# A helical minibinder against endonuclease YncB

The target is endonuclease YncB, a thermonuclease-family protein from Hyphomicrobiales; the sequence used may represent just one domain.

Target sequence: MRAVNHSFSNLTFVGTALAIITLTTPAITMPICTGGDRAARQVTCIVDGDTGWERGRKWRAKGVDTPEISHADCAAEKHAGIAARDRLRELMAGGYEIEWSGARGSFGRDLVTVRLADGRDAGQVLITQGLSQPWPNDGNPWC

Starting binder, 68 residues: QPEDDFRRQRRKFLRIVRQLRADLAAAGNSGDRRRLLRAELRDAQQEFRDFEDDYLDDRRARLLAAQQ

All structures here are computed, and every change in binding is a model's estimate of the interface rather than a measurement.

The binder lays its helix 2 across a site made mostly of loops. At the start of this strip, binder Leu36, Ala39 and Glu40 rest against target Trp135. In the middle, binder Asp43 pairs with target Arg60 and Arg109. Farther along, the helix passes target Glu68, His71, Lys58, Arg38 and Asp37. From helix 1, binder Phe13 and Ile16 lean on target Phe107. Each candidate is built on the incumbent, the best design so far, and compared with it.

## The target's Asp37 loop and central arginines

The first candidate is F48L/D58W. Binder Phe48 has no persistent contact with the target, while Asp58 hydrogen-bonds to the backbone of target Asp37, despite their matching charges. The pair is predicted to weaken binding and is dropped. Leu48 makes no lasting contact either, and Trp58 only grazes target Gly36 and Asp37. Losing the hydrogen bond may outweigh any relief from repulsion, although the smaller side chain at 48 could also matter.

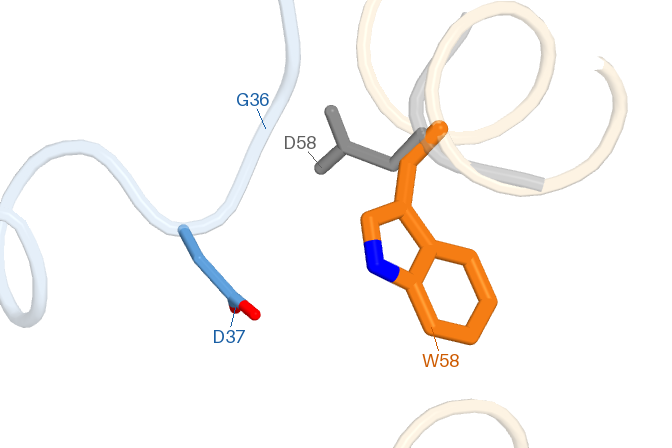
D58W near target Gly36 and Asp37, with the old binder laid onto the new pose, the old side chain gray, the new one orange and target residues blue. In every panel, a dashed line is a polar contact in that particular model; the text goes by what most predictions agree on, which may be fewer bonds.

Next comes K12R/D43E. Binder Lys12 has no regular partner, and Asp43 forms salt bridges with target Arg60 and Arg109. This candidate is predicted to improve binding and becomes the incumbent. Arg12 hydrogen-bonds to the backbone of target Ser106. Glu43 keeps the salt bridges, though it lies near the negative target Asp65, and binder Arg38 loses its pairing with target Asp138. The extra reach of either new side chain may help, but their contributions cannot be separated here.

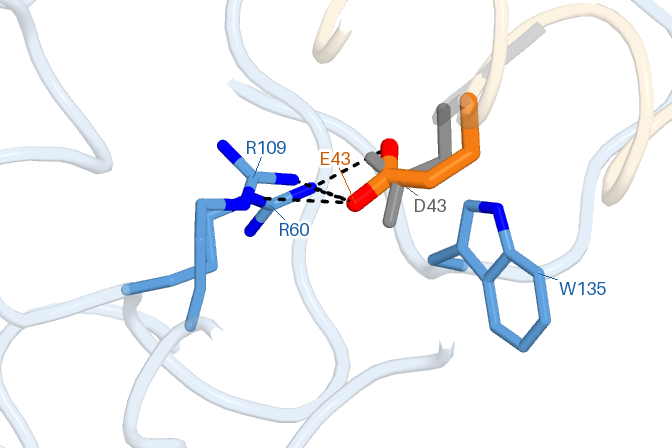
D43E with target Arg60, Arg109 and Trp135.

A61V replaces a binder alanine that rests against target Gly36 in the incumbent. Binding is predicted to diminish sharply, so alanine stays. Val61 hardly meets that glycine, and the salt bridges from binder Arg42 to target Asp65 and binder Asp50 to target Lys58 disappear. A branched side chain, less suited to a helix, may sit poorly so close to the target's backbone.

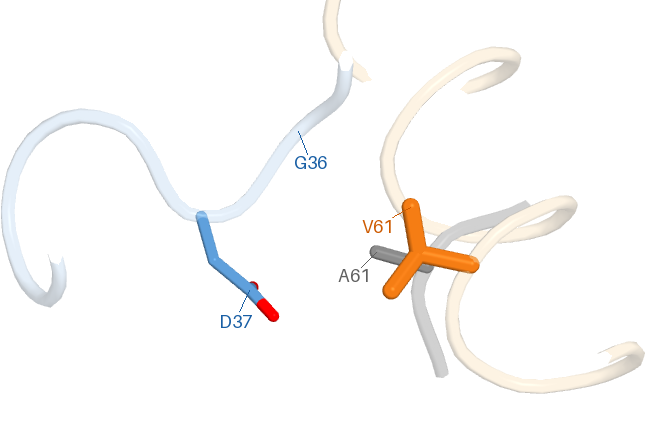
A61V beside target Gly36 and Asp37.

Y55F removes the hydroxyl from binder Tyr55, which has no consistent target contact. The replacement is predicted to strengthen binding and is carried forward. Phe55 does not engage the target either, although binder Asp50 gains a salt bridge with target Arg109. Any effect is presumably indirect, and the contacts do not reveal its cause.

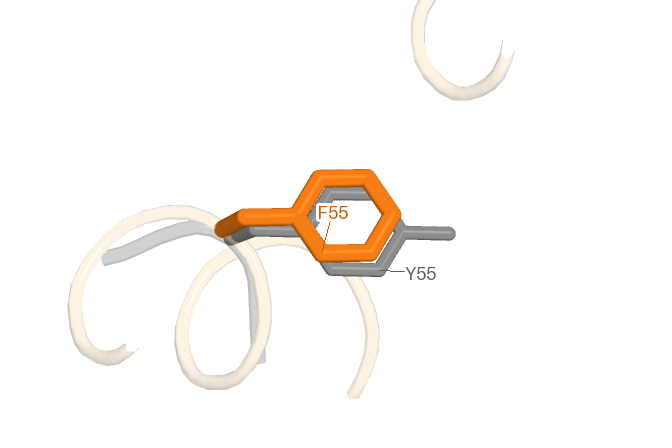
Y55F, with no target residue close enough to be drawn.

## The target's His71 and Ser106–Phe107 loop

In R49Y/D57P, the outgoing binder residues are Arg49, which lies against target His71, and Asp57, which pairs with target Arg38. The candidate is predicted to impair binding severely and is set aside. Tyr49 still meets the histidine, but Pro57 has no stable partner, and binder Arg12 loses its hydrogen bond. Proline both removes a charge and interrupts helical hydrogen bonding, making it the likelier cause, though it is not tested alone.

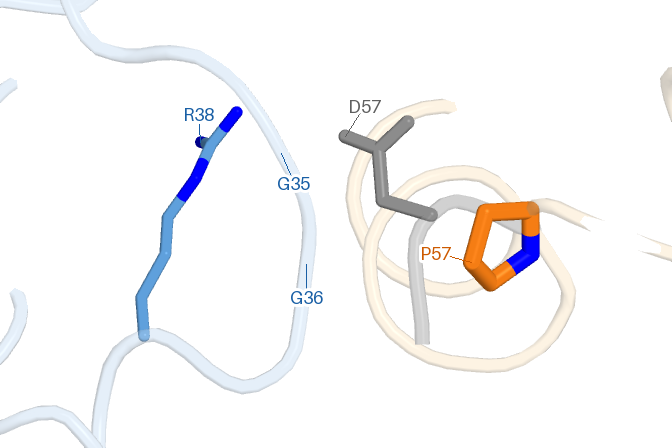
D57P near target Gly35, Gly36 and Arg38.

R12L/F13R alters helix 1, where binder Arg12 bonds to the backbone of target Ser106 and Phe13 touches target Phe107. Together they are predicted to weaken binding greatly, and the incumbent stands. Leu12 loses touch with the target, while Arg13 still lies against Phe107. Leucine's side chain cannot donate a hydrogen bond, and arginine may be a poorer neighbor for the ring; either could account for the decline.

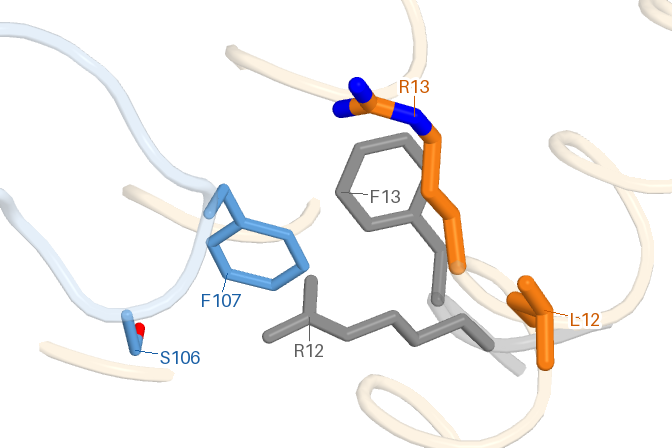
R12L and F13R with target Ser106 and Phe107.

Binder Asp53 both rests on and hydrogen-bonds to target His71, and D53P exchanges it for proline. This is predicted to diminish binding drastically and is not kept. The model cannot place the binder reliably, so no new contacts can be described. Proline probably distorts helix 2 as well as removing the histidine's partner.

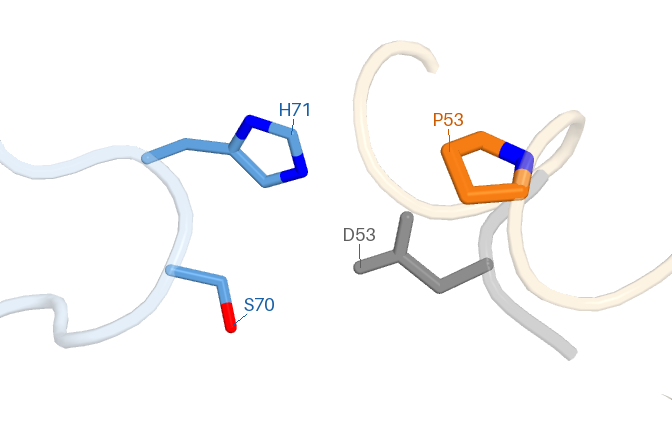
D53P near target Ser70 and His71.

R12Y changes only binder Arg12, the hydrogen-bond donor to the backbone of target Ser106. Binding is predicted to weaken markedly, and arginine remains. Tyr12 merely brushes target Ser106 and Phe107, and binder Asp50 loses its bridge to target Arg109. Lysine, leucine and tyrosine all lack the backbone bond, suggesting that arginine's long reach and multiple donors suit this position.

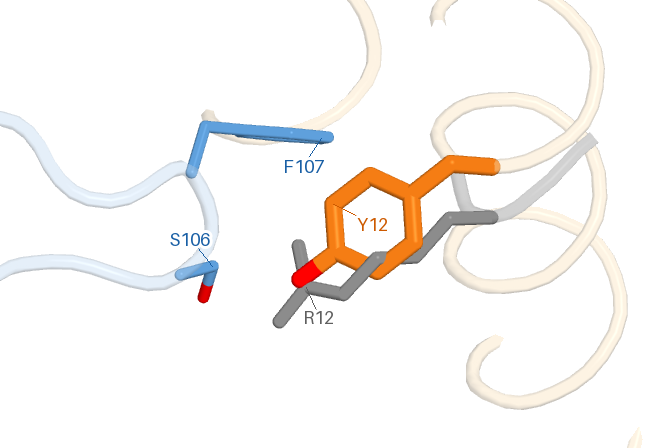
R12Y beside target Ser106 and Phe107.

## The ends of the helix 2 contact strip

A61G strips the methyl group from binder Ala61, which touches target Gly36. The replacement is predicted to impair binding and is discarded. Gly61 makes no lasting contact. Taken with valine, this suggests that alanine is small enough to fit yet large enough to touch, and it also favors a helix more than either alternative does.

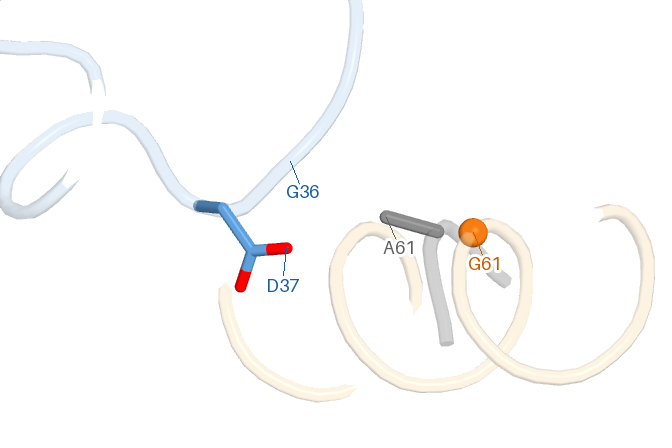
A61G near target Gly36 and Asp37.

At the other end, R35E reverses the charge of binder Arg35, which now forms a salt bridge with target Asp138. A large loss of binding is predicted, so the incumbent is unchanged. Glu35 contacts target Asn137 and Asp138 and hydrogen-bonds to the latter's backbone, but it puts one carboxylate beside another. The new bond apparently cannot make up for turning attraction into repulsion.

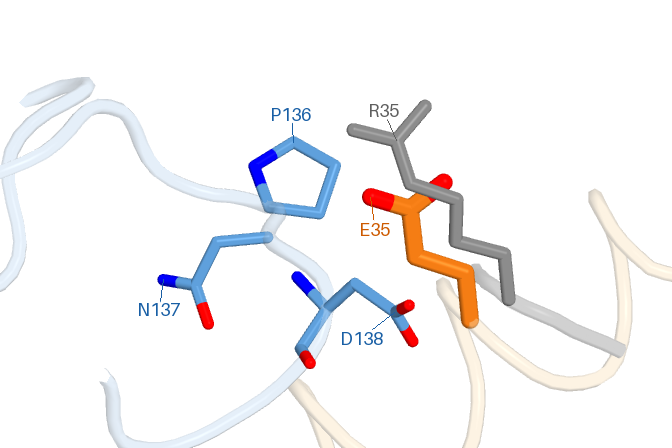
R35E with target Pro136, Asn137 and Asp138.

A39I/D57E enlarges binder Ala39, which nestles against target Trp135 and Pro136, and lengthens Asp57, the partner of target Arg38. The combination is predicted to diminish binding substantially and goes no further. Ile39 keeps alanine's contacts, but binder Leu36 leaves target Pro136 and binder Glu40 leaves target Trp135. Glu57 only skims target Arg38, without a salt bridge. Crowding at 39 and misplaced charge at 57 are both plausible causes.

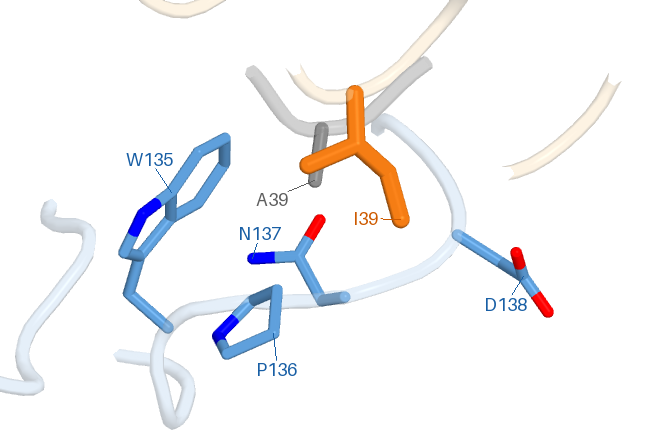
A39I with target Trp135, Pro136, Asn137 and Asp138.

## The middle of helix 2

Q46D/D54R replaces binder Gln46, which lies against target Glu68, and Asp54, which pairs with target Lys58. It is predicted to impair binding heavily and is rejected. No trustworthy pose emerges. Judging from the incumbent, each replacement would face a target residue of its own charge, so repulsion at either site could be responsible.

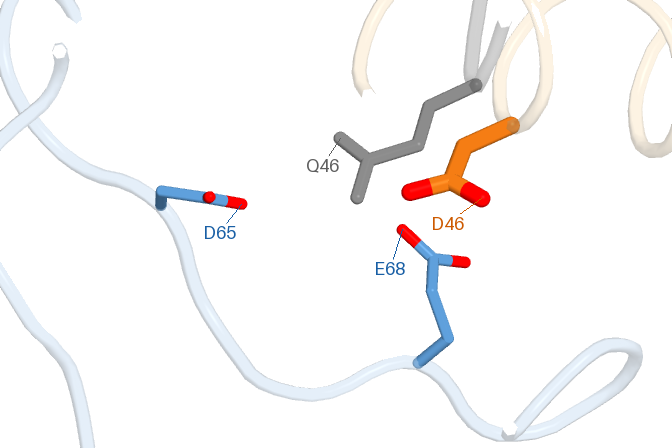
Q46D near target Asp65 and Glu68.

F51Y adds a hydroxyl to binder Phe51, which has no sustained contact with the target. This candidate is predicted to boost binding and takes over as the incumbent. Tyr51 meets target Phe107, and binder Glu47 gains contact with target Ser106. The slightly longer side chain may help enclose this loop; no hydrogen bond from the hydroxyl to the target is seen.

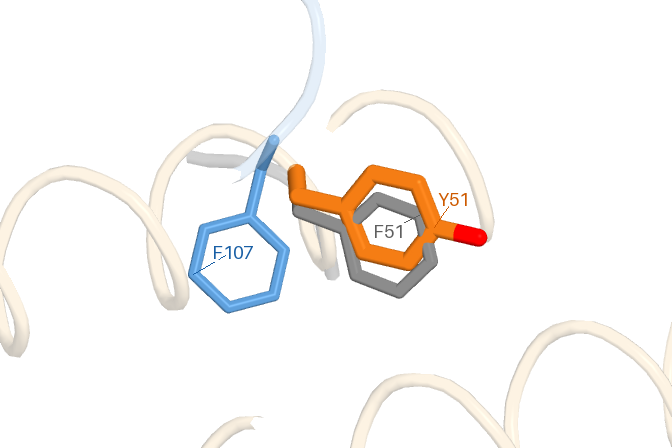
F51Y beside target Phe107.

R49D puts a short acid in place of binder Arg49, the neighbor of target His71. Binding is predicted to weaken, and arginine is retained. Asp49 still touches the histidine, and binder Gln46 gains a hydrogen bond to target Glu68, so the contacts do not explain the loss. Adding negative charge to an already acidic stretch of helix may be unfavorable.

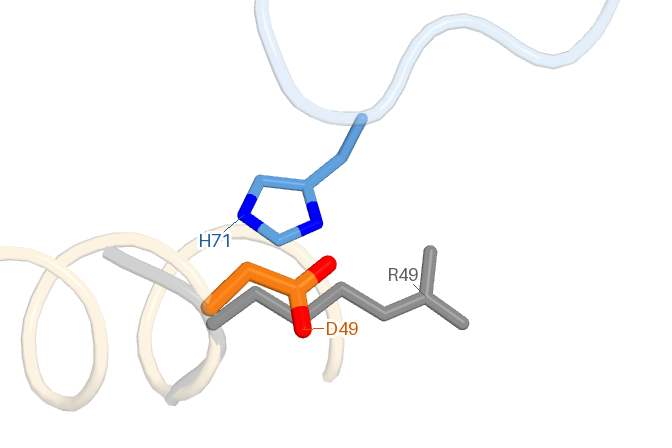
R49D with target His71.

## Around the target's Trp135 and Phe107

R35V/E47Y changes binder Arg35, paired with target Asp138, and Glu47, which lies along target Gly105, Ser106, Phe107 and Arg109 and hydrogen-bonds to the Ser106 backbone. The pair is predicted to diminish binding and is not adopted. Val35 touches target Asp138 without a salt bridge, though binder Arg38 picks one up. Tyr47 bonds to the backbone of target Phe107, while binder Phe13 and Phe48 lose contact with that residue. The missing charge at 35, the bulk at 47, or both may be responsible.

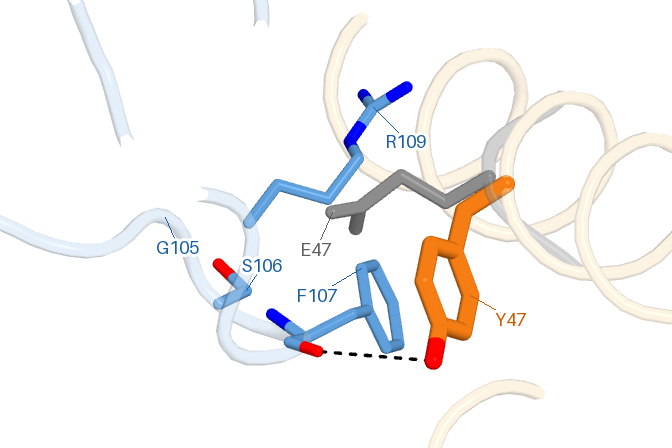
E47Y with target Gly105, Ser106, Phe107 and Arg109.

A39L changes only binder Ala39, seated against target Trp135 and Pro136. The larger residue is predicted to impair binding, so alanine stays. Leu39 touches the proline but not the tryptophan, and binder Leu36 and Glu40 lose the same contacts as with isoleucine. That repetition suggests bulk here pushes the helix away from the target.

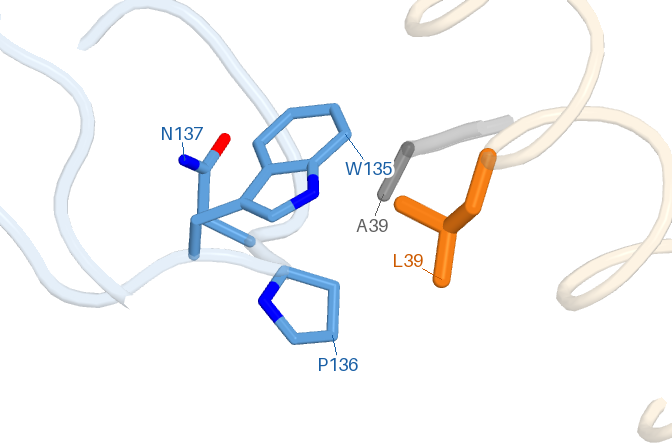
A39L near target Trp135, Pro136 and Asn137.

E47H replaces binder Glu47, with its contacts along the target's Gly105–Arg109 loop and its bond to the Ser106 backbone. It is predicted to weaken binding considerably, and the incumbent holds. His47 touches target Phe107 and hydrogen-bonds to target Arg109, but no longer reaches Gly105 or Ser106. Like tyrosine, it lacks glutamate's flexibility and negative charge, which probably suit this loop and its arginine.

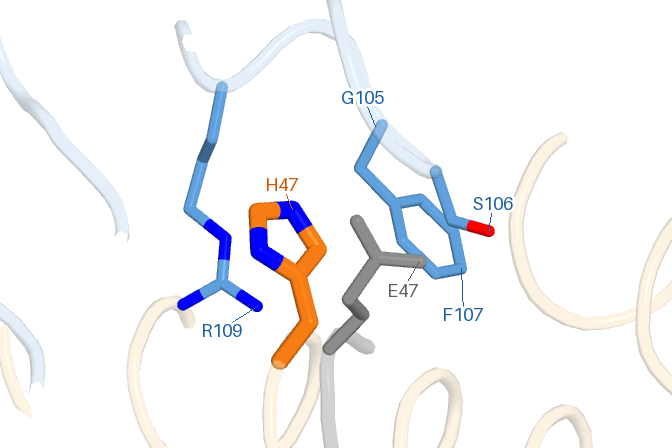
E47H with target Gly105, Ser106, Phe107 and Arg109.

## The resulting interface

The best design carries K12R/D43E/F51Y/Y55F. It has a confidently modelled interface and is predicted to bind far more strongly than the starting design.

Final sequence: QPEDDFRRQRRRFLRIVRQLRADLAAAGNSGDRRRLLRAELREAQQEFRDYEDDFLDDRRARLLAAQQ

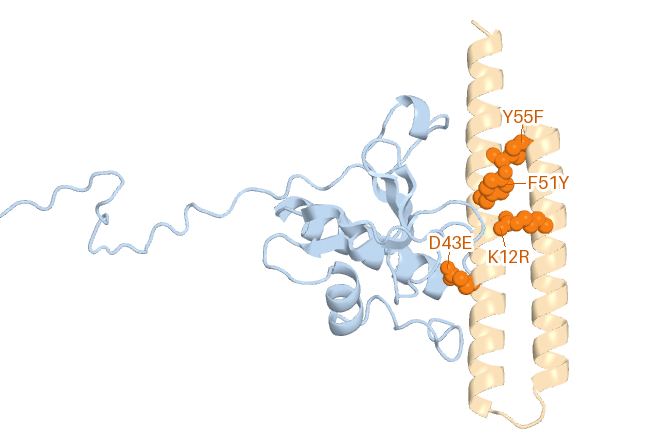
The whole final complex, with the target pale blue, the binder pale orange and side chains that differ from the start as orange spheres.

The predictions favor an unbroken helix 2 whose charges complement the target's. That means binder Arg35 opposite target Asp138, Glu43 opposite target Arg60 and Arg109, and aspartates at 50, 54 and 57 facing target Arg109, Lys58 and Arg38. Binder Arg49 and Asp53 meet target His71, and neutral Gln46 sits by target Glu68.

Around target Phe107, they favor hydrophobic and aromatic side chains: binder Phe13, Ile16, Phe48 and Tyr51. Binder Arg12 and Glu47 hydrogen-bond to the neighboring target Ser106 backbone. Alanine is preferred at binder position 39, against target Trp135 and Pro136, and at 61, while phenylalanine is preferred to tyrosine at 55 for no evident reason.

The predictions argue against proline within helix 2, larger side chains at those alanines, rings at binder position 47, and replacements that turn a salt bridge into a meeting of like charges.